Scientist: What surface does this minibinder cover on its target, the Clp protease from Roseobacteraceae?

The target sequence is MPNRLTFATAQWQGETVLTLTGRIAEGDATRFNDYLESLEILPSQVYLNSPGGSVSDALTIGRALRAQSMNTVMSASDICLSACPYILAAGVTRIADPDAMIGVHQHYFGQNTVLPAFVAVEQIQRGQGEVMSYLQEMGVDPLIMQPALMTPSDEIYLLTPVEQSTYRLITNGEPA

The 64-residue starting binder is MEDYSSNEIIVPAARTFFKRAAERNPDAAADNAFLLEEIENSKDFEEKLQLLKQLYKGLSDVIE

Co-folded model of the target and the binder:
Amino acid sequence: MPNRLTFATAQWQGETVLTLTGRIAEGDATRFNDYLESLEILPSQVYLNSPGGSVSDALTIGRALRAQSMNTVMSASDICLSACPYILAAGVTRIADPDAMIGVHQHYFGQNTVLPAFVAVEQIQRGQGEVMSYLQEMGVDPLIMQPALMTPSDEIYLLTPVEQSTYRLITNGEPA
Amino acid sequence: MEDYSSNEIIVPAARTFFKRAAERNPDAAADNAFLLEEIENSKDFEEKLQLLKQLYKGLSDVIE
């Protein structure tokens, strides 16, 4: 998969469709906003295929999607792991094939380990509070954070189709 | 806020999912254990991902 998000648009049945593919790199939110500004016709649907990455960039991309009232879609062959679910959550309508794989886990300050422990804990707690508010604003049940917070950052909790519906991460998908 | 070592996440995802399935139905998990073994031995990201998809499809109903 790409080392940073690849943006592409296509026409499908008279609609402009956007695809986001690859790792969410730092700076991708800026690249995403610049990409949207370059488009003559804004997309109505966003297809996601991403193993995750920067949480900060994912939240910013998500708010940009919601501001344009875009929908998010997962095809059977696609993944949405780690930070990707925050972009998925931003769709006004959120659709996933039962075979699409969606996963969550704990977040942490991965490569920056020089902070004192009490400072790192405070920043993590603030970040979880911000994610909780974000999920509520997008219409996703914040209880989805329970399996995420119980799963170490070097693991991933794959949500079953039933769990995806239970937390309202997916709005119109049918259980497999 | 998150480290994105995404190319290395597939094996941990498979292990965690398999463990959840094994806790619910050990016999169904055992029938799919060869997929976990193949995932752990693969050195190709796309191969690992396709194998994980097979494991997920085979065991999602077991977890419910």

Colleague: Its first and third helices lie across a hydrophobic patch formed by target I79, M101, I156 and L158, bordered by the acidic D99, E155 and E163. All structures and outcomes here are computed predictions, with no binding measurements behind them. Each candidate is compared with the parent, the best design up to that point.

Scientist: What do binder substitutions E2N and R20I do? E2 touches target H105 and shares a backbone hydrogen bond with Y108. R20, in helix 1, hydrogen-bonds to target Y157 and the L158 backbone and forms a salt bridge with E163.

Colleague: The candidate is predicted to bind far worse. N2 keeps the backbone bond but loses H105, while I20 only rests against Y157. Isoleucine cannot replace arginine's polar interactions, which is the likely cost, though the substitutions are not separated.

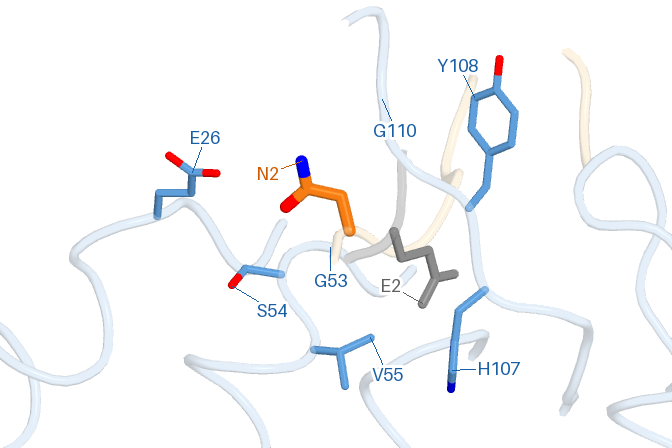
E2N, with the old side chain in gray, the new in orange, and target residues including V55, H107 and Y108 in blue. In every panel, a dashed line is a polar contact in that particular model; the text goes by what most predictions agree on, which may be fewer bonds.

Scientist: What about R20V with I63W? That changes the same arginine and a helix 3 residue touching target T160.

Colleague: Predicted affinity is far lower, and the binder cannot be placed reliably. Losing arginine's bonds is a plausible cause, but the bulky tryptophan may contribute.

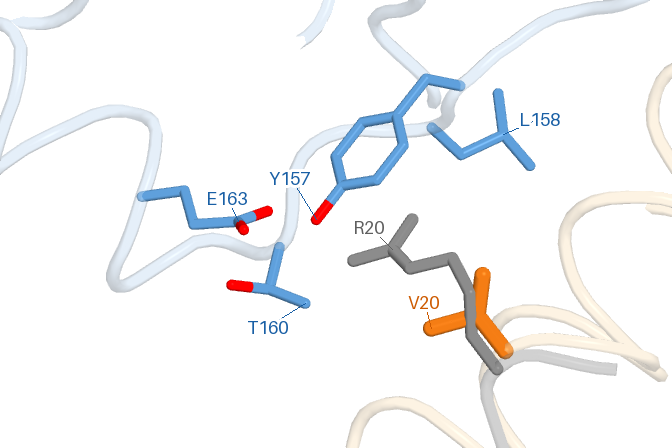
R20V with target Y157, L158, T160 and E163.

Scientist: And P12F with K53R? P12, in helix 1, touches target E155. K53, in helix 3, meets target M101 and hydrogen-bonds to the S77 backbone.

Colleague: This pair is predicted to be beneficial and gives the new parent. F12 covers target D154 and E155, while R53 keeps the backbone bond and leans on S77 instead of M101. Binder I9 and T16 gain target L81 and I156, respectively, though L52 loses L158. Replacing proline may steady the helix, but either substitution could be responsible.

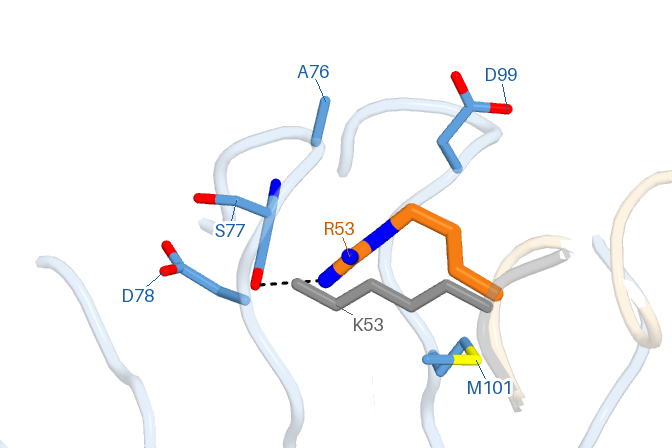
K53R with target A76, S77, D78, D99 and M101.

Scientist: How do S6Q, A13V and K57Y fare? In helix 1, S6 grazes target M1 and P51, and A13 sits against target I156 and L158. K57, in helix 3, forms a salt bridge with target D99.

Colleague: They are predicted to be strongly deleterious. Q6 hydrogen-bonds to the target M1 backbone and V13 adds target L81, but Y57 has no stable partner. Binder Y56, I63 and E64 also lose interactions. Removing the salt bridge may loosen that end of the binder, or valine may crowd the interface.

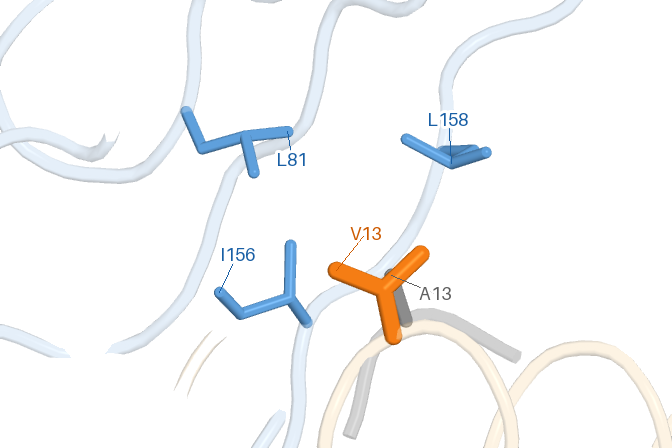
A13V with target L81, I156 and L158.

Scientist: Suppose L49F comes with K57Q. L49, in helix 3, lightly brushes target S77, I79 and M101, and K57 has its bridge to D99.

Colleague: Binding is predicted to be far worse. F49 sits more firmly against all three, and Q57 hydrogen-bonds to D99, but binder R53 loses its hold on S77. A neutral amide may be a poor replacement for the charge, and the larger ring may displace R53.

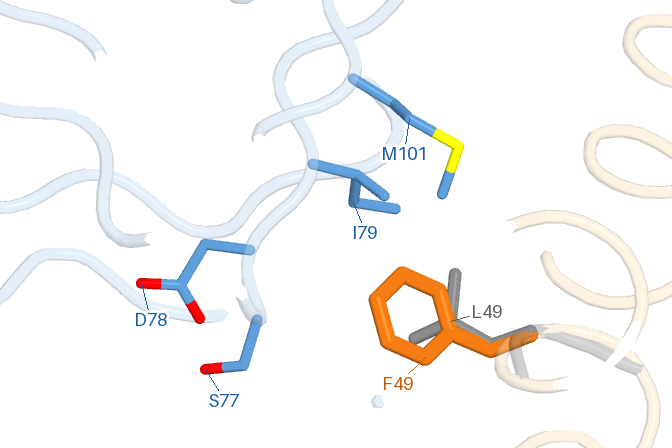
L49F with target S77, D78, I79 and M101.

Scientist: What of M1N with S6Q? The binder's M1 skims target Y108, and S6 has only faint contact with target M1 and P51.

Colleague: Predicted affinity is higher, and both are carried forward. N1 just grazes target G53 and S54, while Q6 lies against target M1 and hydrogen-bonds to its backbone. Binder T16 gains a bond to target E155, and L52 regains target L158. Glutamine's reach plausibly helps, and its presence here suggests that A13V or K57Y caused the earlier drop.

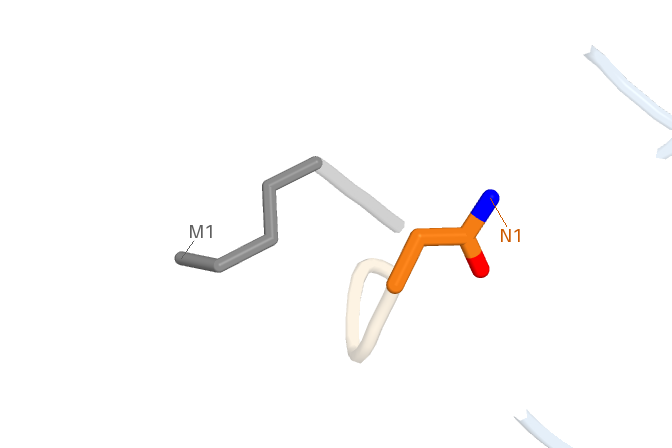
M1N, with the old binder laid onto the new pose and no target residue close enough to draw.

Scientist: What happens with N1H and Y56D? N1 has those faint contacts. Y56, in helix 3, rests on target M101 and L158 and hydrogen-bonds to the L159 backbone.

Colleague: The candidate is predicted to bind far worse, with no dependable placement on the target. The likelier cause is Y56D, which trades an aromatic ring for a short, negative side chain on a hydrophobic patch near target D99.

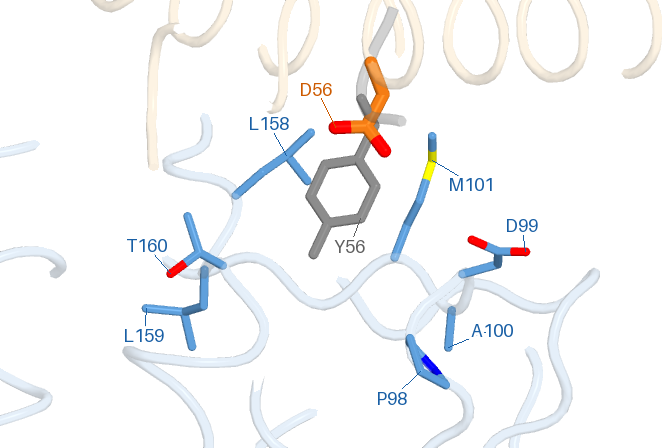
Y56D with target residues including D99, M101, L158 and L159.

Scientist: And R20Y with L49Q? R20 still bonds to target Y157, L158 and E163, and L49 touches target I79.

Colleague: Predicted affinity is lower. Q49 keeps I79 and adds a hydrogen bond to the target S77 backbone, but Y20 merely lies against Y157, and binder T16 and Y56 lose hydrogen bonds. Like isoleucine, tyrosine seems unable to make up for arginine's polar network.

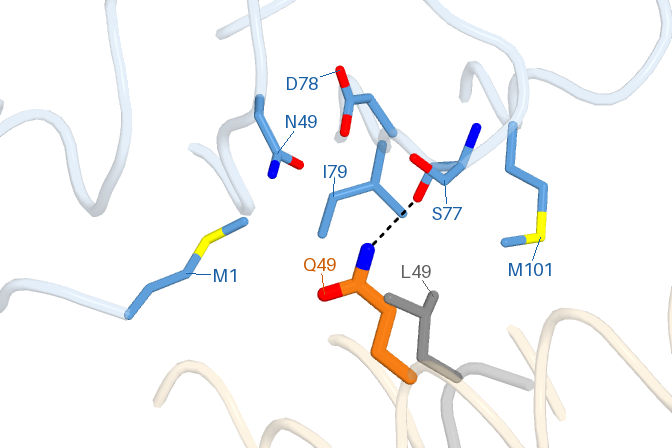
L49Q with target residues including S77, I79 and M101.

Scientist: Consider I9M, K57R and E64Q. I9, in helix 1, touches target I156, K57 pairs with target D99, and the terminal E64 hydrogen-bonds to target T160 and the V162 backbone.

Colleague: This candidate is predicted to bind better and becomes the parent. M9 reaches target P51 and L81 as well as I156, and R57 preserves the salt bridge. Q64 loses the terminal hydrogen bonds, and binder T16 loses its bond to E155. Flexible methionine may fill the hydrophobic surface well enough to outweigh that, though its effect is not isolated.

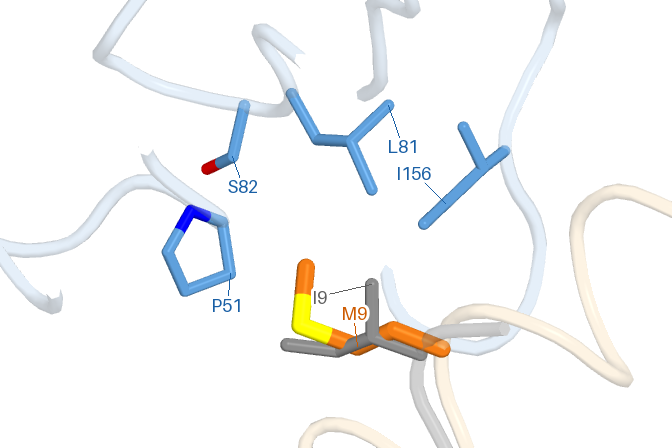
I9M with target P51, L81, S82 and I156.

Scientist: What about D31R in helix 2 and L51A in helix 3? Neither old residue has a lasting target contact.

Colleague: They are predicted to be neutral, so the parent stays. Neither new residue engages the target. Binder N1 meets target Y108 and T16 regains its E155 bond, without evident benefit.

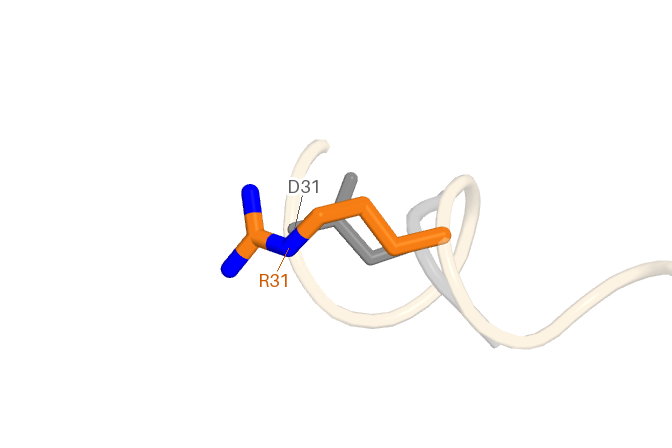
D31R, with no target residue close enough to draw.

Scientist: And E2N, F34Y and E38R? In this parent, E2 in the opening loop has no stable target partner, nor do the two helix 2 residues.

Colleague: Predicted affinity is about the same. N2 brushes target R23, while Y34 and R38 stay off the interface, which probably explains the lack of effect.

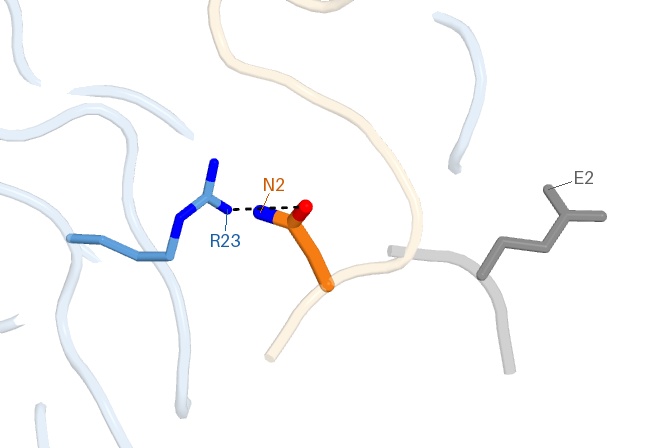
E2N with target R23, the old binder laid onto the new pose.

Scientist: What if E2N comes with K19R, in helix 1? K19 also lacks a consistent target contact.

Colleague: The pair is predicted to be neutral. N2 skims target Y108, and R19 forms a salt bridge with target E155. A bridge at the rim may earn little because water already solvates both charges well.

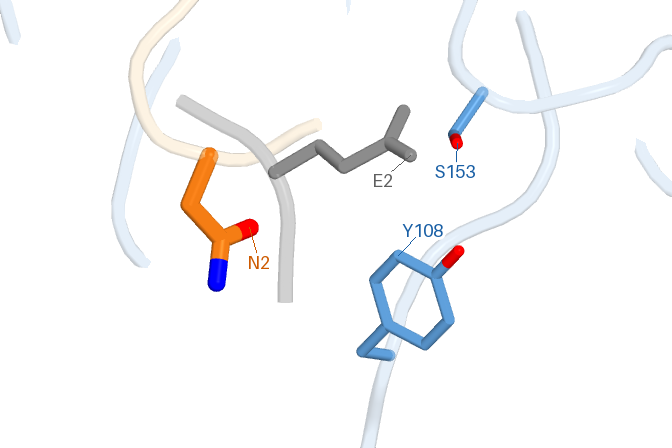
E2N with target Y108 and S153.

Scientist: And E2N with E46D and Q50D, both in helix 3? None of the old residues holds the target.

Colleague: Predicted binding is essentially unchanged. D46 and Q50's replacement find no partner, and N2 hydrogen-bonds to target S153. Its shifting partners across candidates suggest a mobile loop.

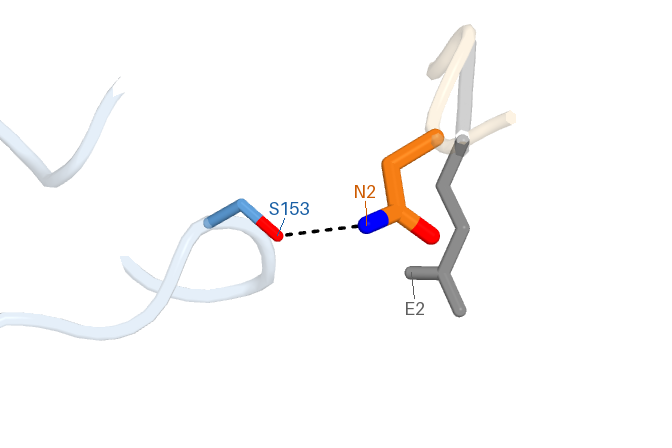
E2N with target S153.

Scientist: How about Y4S with Q6N? Y4, in the opening loop, rests against target D154, and Q6 holds the target M1 backbone.

Colleague: The candidate is predicted to bind worse. S4 loses contact, and N6 hydrogen-bonds to target R23 instead. Both side chains are shorter and probably cannot reach the old partners.

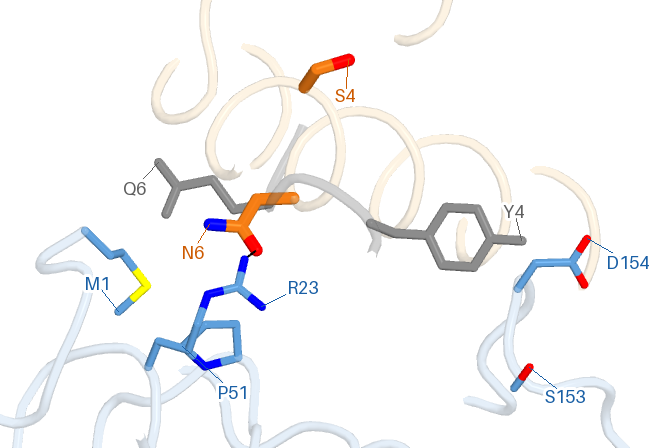
Q6N and Y4S with target M1, R23, P51, S153 and D154.

Scientist: What do D3G and K19R do? D3, in the same loop, grazes target R23, and K19 has no regular partner.

Colleague: Predicted affinity stays level. G3 makes no lasting contact, while R19 and binder T16 both bond to target E155. Again, extra polar contacts there seem to add little.

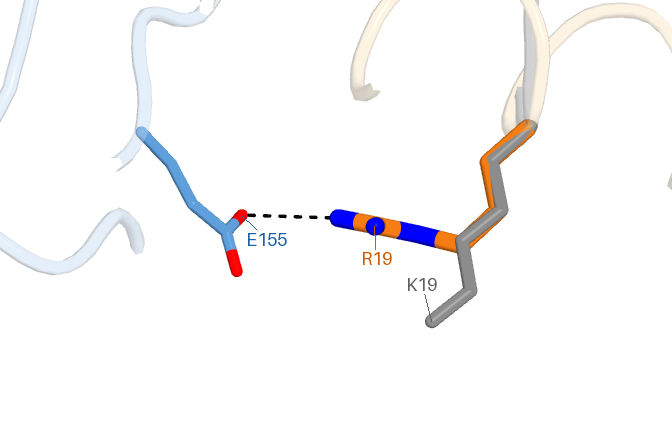
K19R with target E155.

Scientist: And A13W with R57N? A13 nestles against target I156 and L158, and R57 bridges to target D99.

Colleague: They are predicted to be strongly deleterious. W13 touches target L81, E155 and I156 but loses L158, and N57 scarcely reaches D99. Binder Q6 and M9 lose target M1 and P51, respectively. Tryptophan may wedge helix 1 away while the lost charge weakens helix 3's hold.

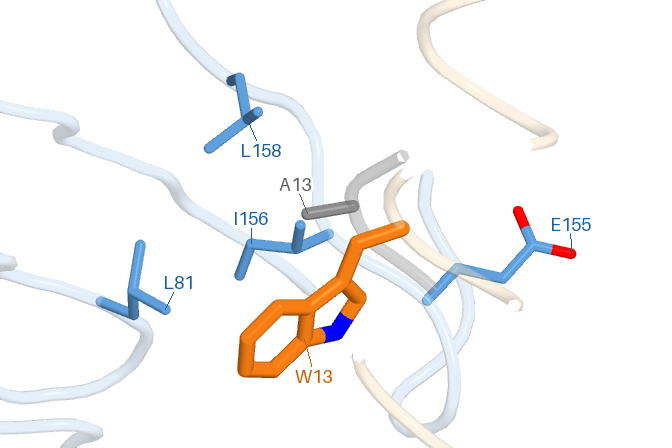
A13W with target L81, E155, I156 and L158.

Scientist: What about L49P with Q64H? L49 lies against target I79, and Q64 brushes target T160 and V162.

Colleague: Predicted affinity is far lower. H64 hydrogen-bonds to T160 and touches target V162 and E163, but P49 loses I79 and only grazes target M101. Binder Q6 also loses its bond to target M1. Proline lacks a backbone NH and probably distorts helix 3.

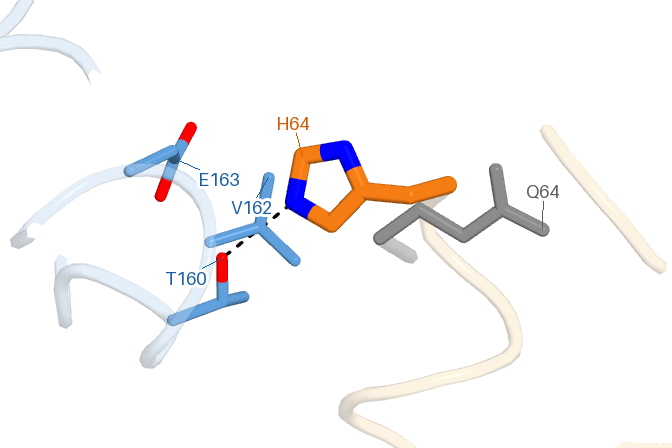
Q64H with target T160, V162 and E163.

Scientist: And N1F with Y4Q? N1 skims target Y108, and Y4 covers target D154.

Colleague: This candidate is predicted to bind worse. F1 meets target R23, Q4 has no stable partner, and binder T16 loses target I156. Both candidates that replace Y4 fall behind, suggesting its ring matters, though neither isolates it.

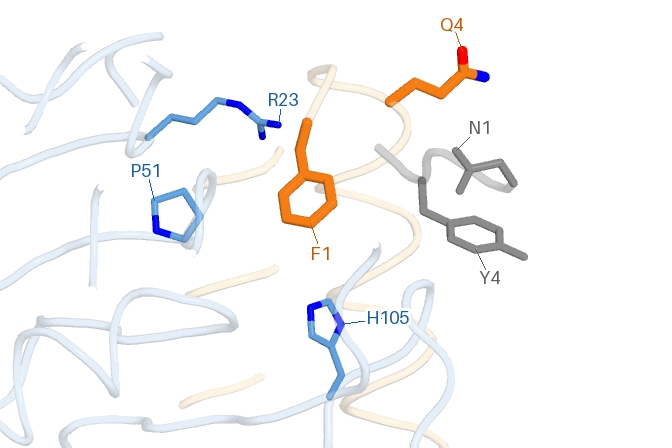
N1F and Y4Q with target R23, P51 and H105, the old binder laid onto the new pose.

Scientist: Which design is best overall?

Colleague: The one carrying P12F and K53R, then M1N and S6Q, then I9M, K57R and E64Q. It is predicted to bind far better than the start, with a confidently modelled interface.

Its sequence is NEDYSQNEMIVFAARTFFKRAAERNPDAAADNAFLLEEIENSKDFEEKLQLLRQLYRGLSDVIQ

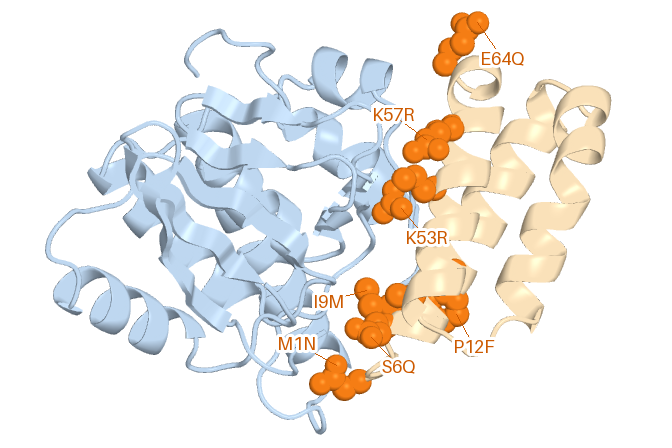
The whole final complex, with the target in pale blue, the binder in pale orange, and side chains that differ from the start as orange spheres.

Scientist: So what does this target want from a binder?

Colleague: The predictions favor a hydrophobic center flanked by positive charges, although grouped substitutions leave individual roles inferred. In helix 1, flexible M9, small A13, T16 and F17 cover target P51, L81, I156 and L158. In helix 3, L49, L52 and aromatic Y56 cover target I79, M101 and L158, with Y56 also hydrogen-bonding to target Q164 and the L159 backbone.

Around that center, they favor arginine at binder position 20 for target Y157, L158 and E163, and lysine or arginine at 57 for target D99. Long polar side chains reach the target backbone, R53 at A76 and S77 and Q6 at M1, while aromatic Y4 and F12 lie against target D154.

They disfavor removing the charge at 20 or 57, aspartate at 56, proline at 49, and probably extra bulk at 13. Changes to the tested helix 2 positions, or extra bonds to target E155, are expected to bring little.